Q: How does an antibody grip a site where an exposed leucine lies among acidic, basic and polar side chains? The target is methylglyoxal synthase from Rhizobium etli, and the binder is an antibody Fv.

Target: MAGSKCLALIAHDQKKDDMAAFARANQELLSRWKIVATGTTGGRVLDAAPDLDVTRLKSGPLGGDQQIGALISTGEVDALIFFVDPLTPMPHDVDVKALMRLAIVYDIPMALNHATAIKLLPTLEA

Starting design: VH: QITLKESGPTLVKPTQTLTLTCTFSGFSLADNVENFSWIRQPPGKALEWLALIGFLDKTYNNPSLKSRLTVTKDTSKNQVVLTMTNMDPVDTATYYCARIDLDDALDYWGQGTLVTVSS VL: DIQMTQSPSSLSTSVGDRVTITCRASQGIYKNLAWYQQKPGKAPKLLIYEASRLQSGVASRFSGSGSGTDFTFTISSLQPEDVATYFCQQHYDSQYTFGQGTKLEIK

A: It has to cover nonpolar surface while finding partners for the polar groups it takes out of water. The structures and binding effects here are computed rather than measured, however believable they seem. Numbering runs sequentially along each chain, not by an antibody scheme. Binder residues are marked heavy or light; all others are the target's.

Q: Heavy F55 lies against target K58, G63, Q66 and Q67, and heavy L102 against R56. Is binding lower or higher after heavy F55R and heavy L102K?

A: Much lower, as predicted. No reliable bound arrangement emerges. Adding positive charges beside target R56 and K58 probably causes repulsion, though neither substitution is tested alone.

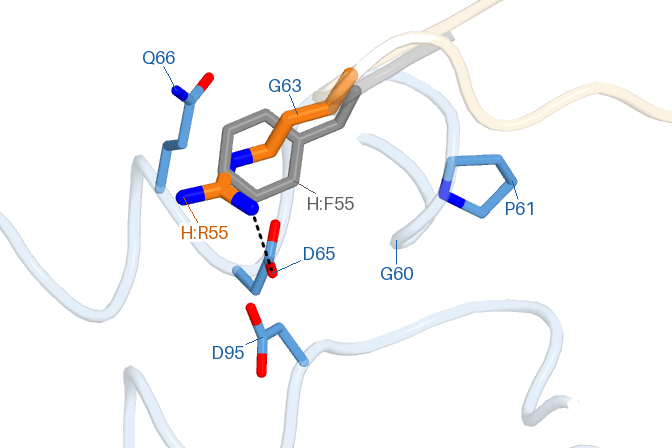
Heavy F55R, with the old binder laid onto the new pose: old side chain gray, new orange, and target G60, P61, G63, D65, Q66 and D95 blue. Only one of the repeated predictions is pictured each time, with dashes for its possible hydrogen bonds; the text follows the consensus of the predictions, so the two can differ.

Q: Heavy L102 rests on target R56, and light E50 on T40. Can I order heavy L102H with light E50N without worrying about losing binding?

A: No, predicted binding drops. The histidine keeps the R56 contact and hydrogen bonds to the L57 backbone, while the asparagine only grazes T40 and R44. Removing an acid near R44 may outweigh the added contacts.

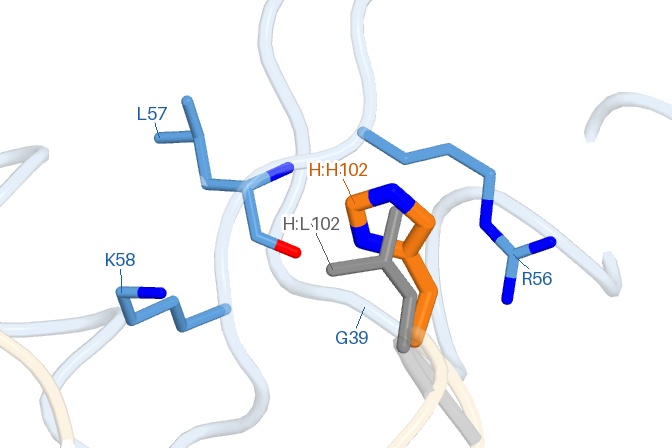
Heavy L102H beside target G39, R56, L57 and K58.

Q: Heavy N35 hydrogen bonds to target K58, light N32 to D13, and heavy D104 to S59 while touching L62. If we make heavy N35V, heavy D104L and light N32Y, do we lose affinity?

A: Yes, computed affinity falls sharply, and the binder's placement becomes uncertain. Replacing these small polar groups together probably leaves their target partners unsatisfied.

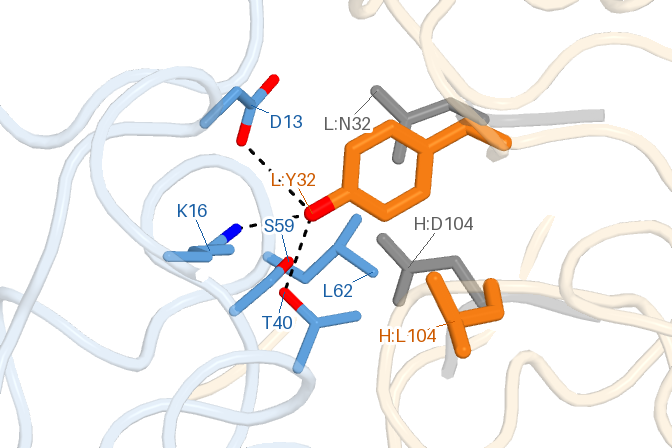
Light N32Y and heavy D104L with target D13, K16, T40, S59 and L62.

Q: Heavy N35 and the backbone of heavy V33 both hydrogen bond to target K58. Is binding lower or higher after heavy V33K and heavy N35Y?

A: Neither; it is predicted to be essentially the same, so the start remains the current lead. The backbone bond survives, and the tyrosine lies against K58 and L62, bonding to the latter's backbone. Losses elsewhere, including light Y30's bond to the D13 backbone, may cancel that gain.

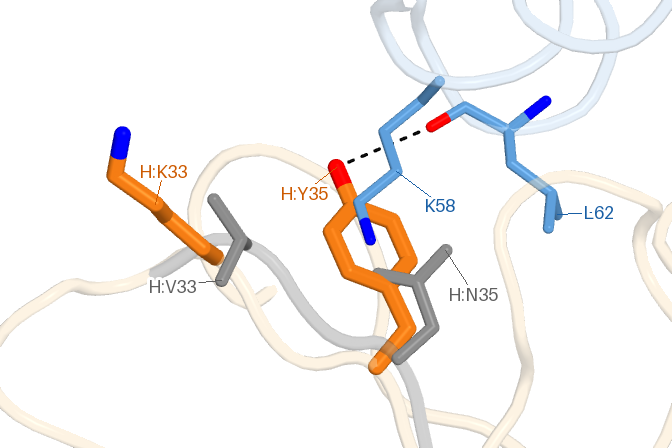
Heavy N35Y and heavy V33K near target K58 and L62.

Q: Heavy F55 covers the target patch around G63, and light Y96 skims L62. Can I safely order heavy F55N with light Y96L?

A: No, binding is expected to drop steeply, with no dependable model of the complex. Both replacements of heavy F55 so far fare badly, suggesting that its broad ring matters, though each comes with another substitution.

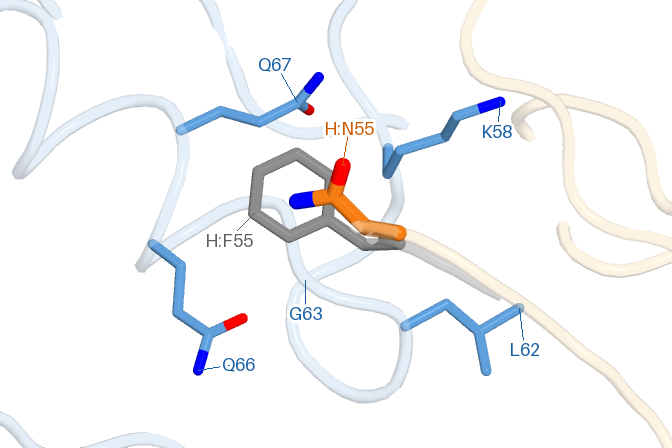
Heavy F55N with target K58, L62, G63, Q66 and Q67.

Q: Heavy N35 bonds to target K58, while light Y92 brushes D13, P61 and H92. If we make heavy N35L and light Y92N, do we lose affinity?

A: No, we gain it in the prediction, and both enter the current lead. Heavy L35 nestles against K58 and L62; light N92 hardly reaches D13. Heavy F55 gains a backbone-to-backbone hydrogen bond with L62, heavy I100 meets L62, and heavy L102 meets K58. A closer fit around this target loop is a plausible reason.

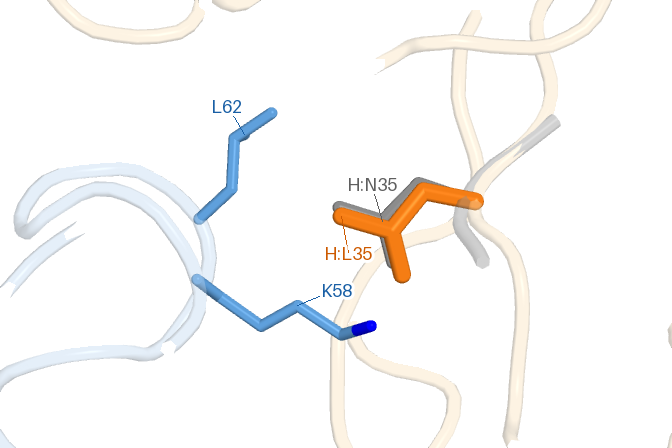
Heavy N35L beside target K58 and L62.

Q: Light R53 forms a salt bridge with target D47 close to R44, light D93 touches P91, and light S94 grazes P61 and L62. Is binding lower or higher after light R53K, light D93T and light S94M?

A: Far lower, by prediction, with no trustworthy pose to inspect. Lysine keeps the charge but may reach D47 poorly, and methionine may crowd the loop. This round cannot separate the effects.

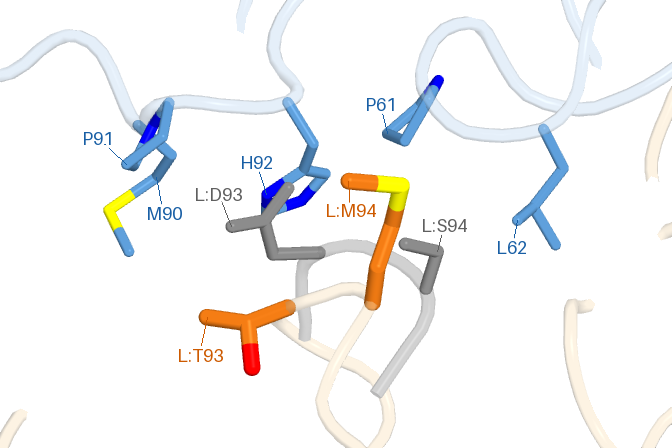
Light D93T and light S94M with target P61, L62, M90, P91 and H92.

Q: Heavy V33 holds target K58 through its backbone, and the binder's own heavy K58 has no lasting contact. Can I order heavy V33Q and heavy K58E without risking binding?

A: Yes, predicted binding improves, and both carry forward. Heavy Q33 keeps the backbone bond, and heavy E58 just brushes Q66. The contacts do not explain the gain, though a more negative binder may suit the basic patch at target R56 and K58.

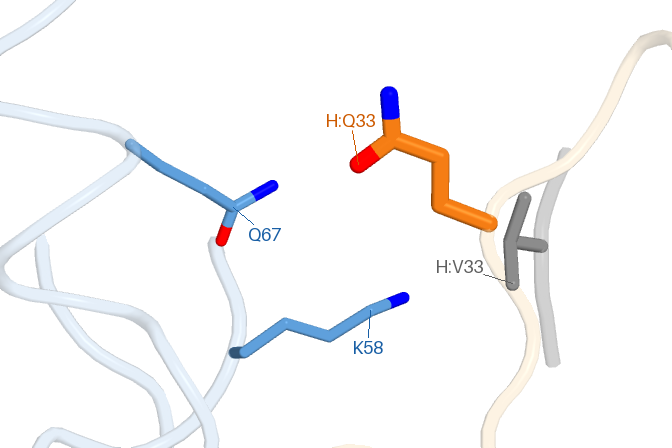
Heavy V33Q near target K58 and Q67.

Q: Light N92 skims target D13, and light D93 now lies against H92 and hydrogen bonds to it. If we make light N92S and light D93E, do we lose affinity?

A: Yes, modelled affinity falls slightly. The serine makes glancing contact with D13, P61 and M90, and the glutamate with P61, P91 and H92. The longer acid loses the H92 bond, perhaps partly offset by new contacts such as light Y30's bond to D17.

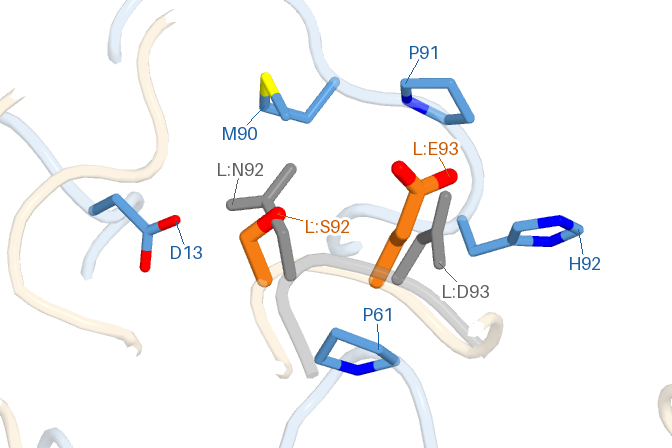
Light D93E and light N92S with target D13, P61, M90, P91 and H92.

Q: Heavy G54 scarcely meets target L62, while heavy D104 rests on it and bonds to S59. Is binding lower or higher after heavy G54W and heavy D104L?

A: Much lower in the prediction, and no convincing complex forms. Tryptophan may be too bulky, and a leucine side chain cannot hydrogen bond to S59. Heavy D104L also features in an earlier steep loss, which casts suspicion on it.

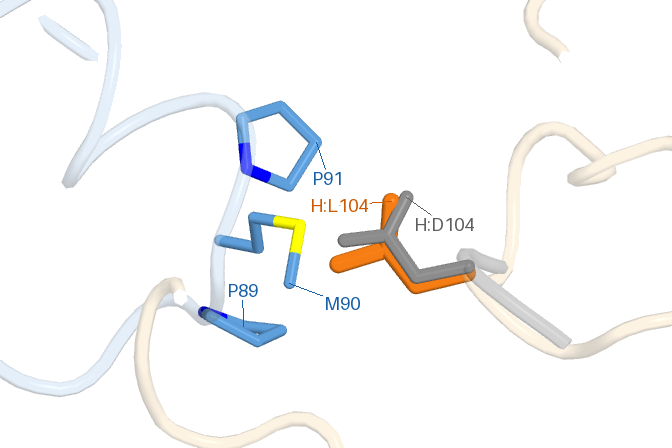
Heavy D104L, with the old binder laid onto the new pose, and target P89, M90 and P91.

Q: Heavy Q33 has its backbone bond to target K58, light N32 bonds to D13, and light N92 grazes D13. Can I order heavy Q33L, light N32D and light N92Y without losing binding?

A: No, expected binding drops greatly, and the pose is unresolved. Light N32D is the likeliest culprit, since it would set one acid against another. The starting design already accommodates light Y92 and a nonpolar residue at heavy 33.

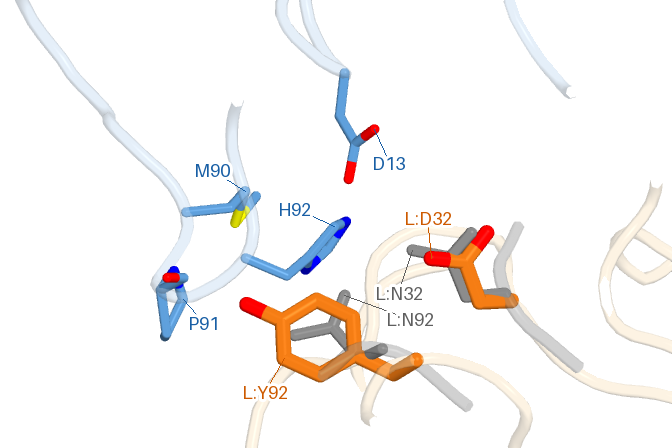
Light N92Y and light N32D with target D13, M90, P91 and H92.

Q: Heavy A105 has no persistent contact, light D93 bonds to target H92, and light S94 brushes L62. If we make heavy A105S, light D93E and light S94I, do we lose affinity?

A: Yes, predicted affinity falls. The isoleucine settles against L62, but the glutamate finds no stable partner, and heavy I100's contact and heavy F55's backbone bond with L62 disappear. These losses seem to outweigh gains such as a salt bridge from light K31 to D17.

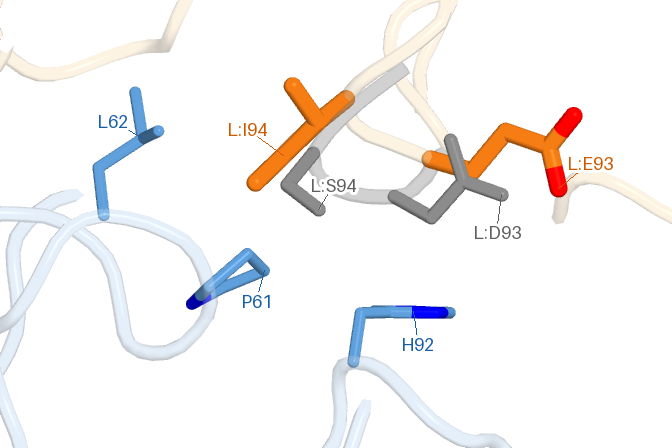
Light S94I and light D93E beside target P61, L62 and H92.

Q: Heavy Y60 only skims target P61, as light N92 does D13. Is binding lower or higher after heavy Y60A and light N92H?

A: Far lower, as computed, with no credible placement of the binder. Such faint contacts do not explain the loss. The tyrosine might support the binder's own loop structure.

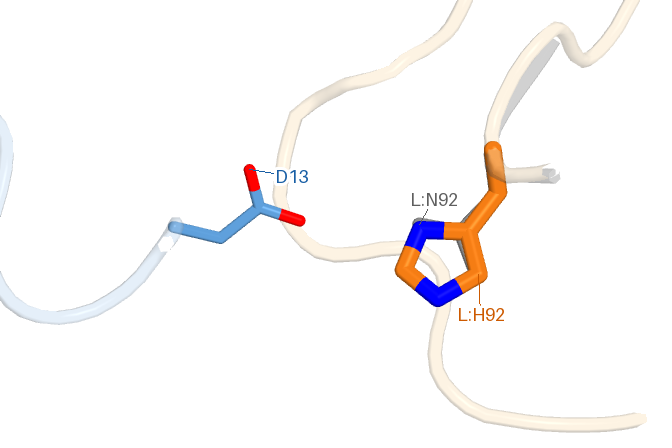
Light N92H near target D13.

Q: Heavy L35 lies against target K58 and L62, heavy G54 grazes L62, and light Q95 has no steady partner. Can I order heavy L35N, heavy G54T and light Q95S without worrying about binding?

A: Yes, binding is predicted to improve, and this becomes the current lead. Heavy N35 hydrogen bonds to the L62 backbone, heavy T54 presses on L62, and light S95 stays unengaged. Heavy Q33 gains a bond to Q67, and heavy E34 a salt bridge with K58. Heavy F55 trades its L62 backbone bond and Q66 contact for contact with K58. Threonine may supply enough packing to free heavy 35 for a polar role.

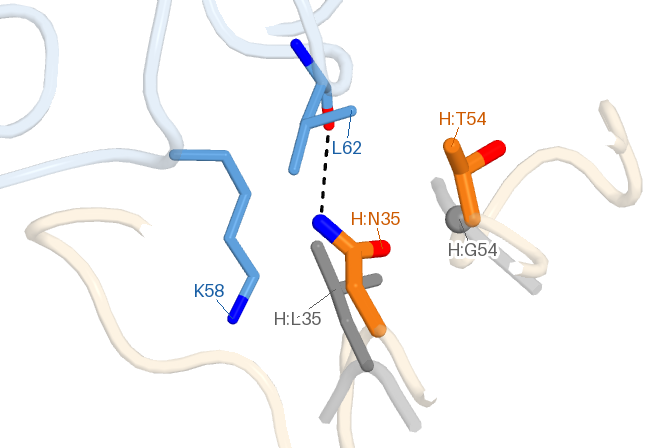
Heavy L35N and heavy G54T with target K58 and L62.

Q: Which design ranks highest overall?

A: That last one, with predicted binding far better than the start's. It differs by heavy V33Q, heavy G54T, heavy K58E, light Y92N and light Q95S.

Final design: VH: QITLKESGPTLVKPTQTLTLTCTFSGFSLADNQENFSWIRQPPGKALEWLALITFLDETYNNPSLKSRLTVTKDTSKNQVVLTMTNMDPVDTATYYCARIDLDDALDYWGQGTLVTVSS VL: DIQMTQSPSSLSTSVGDRVTITCRASQGIYKNLAWYQQKPGKAPKLLIYEASRLQSGVASRFSGSGSGTDFTFTISSLQPEDVATYFCQQHNDSSYTFGQGTKLEIK

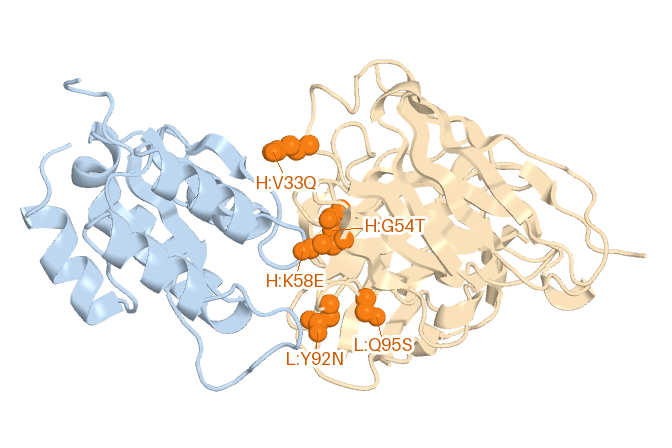
The whole final complex, with the target pale blue, the binder pale orange and side chains that differ from the start as orange spheres.

Q: What does this target want from a binder?

A: The predictions favor surrounding target L62 with moderately sized side chains, namely heavy L52, heavy T54 and heavy I100, with aromatic heavy F55 alongside. Heavy 35 can contribute through either packing or hydrogen bonding.

They also favor matched charges: heavy E34 with target K58, heavy D103 with R56, light E50 with R44, and light R53 with D47. Short polar side chains complete the interface, with heavy D104 at S59, light N32 at D13, and light D93 at H92.

Because substitutions come in groups, the warnings are inferences. The predictions disfavor positive charge at heavy 55 and heavy 102, an acid facing D13, great bulk at heavy 54, a longer acid at light 93, and removing heavy D104 or the rings of heavy F55 and heavy Y60.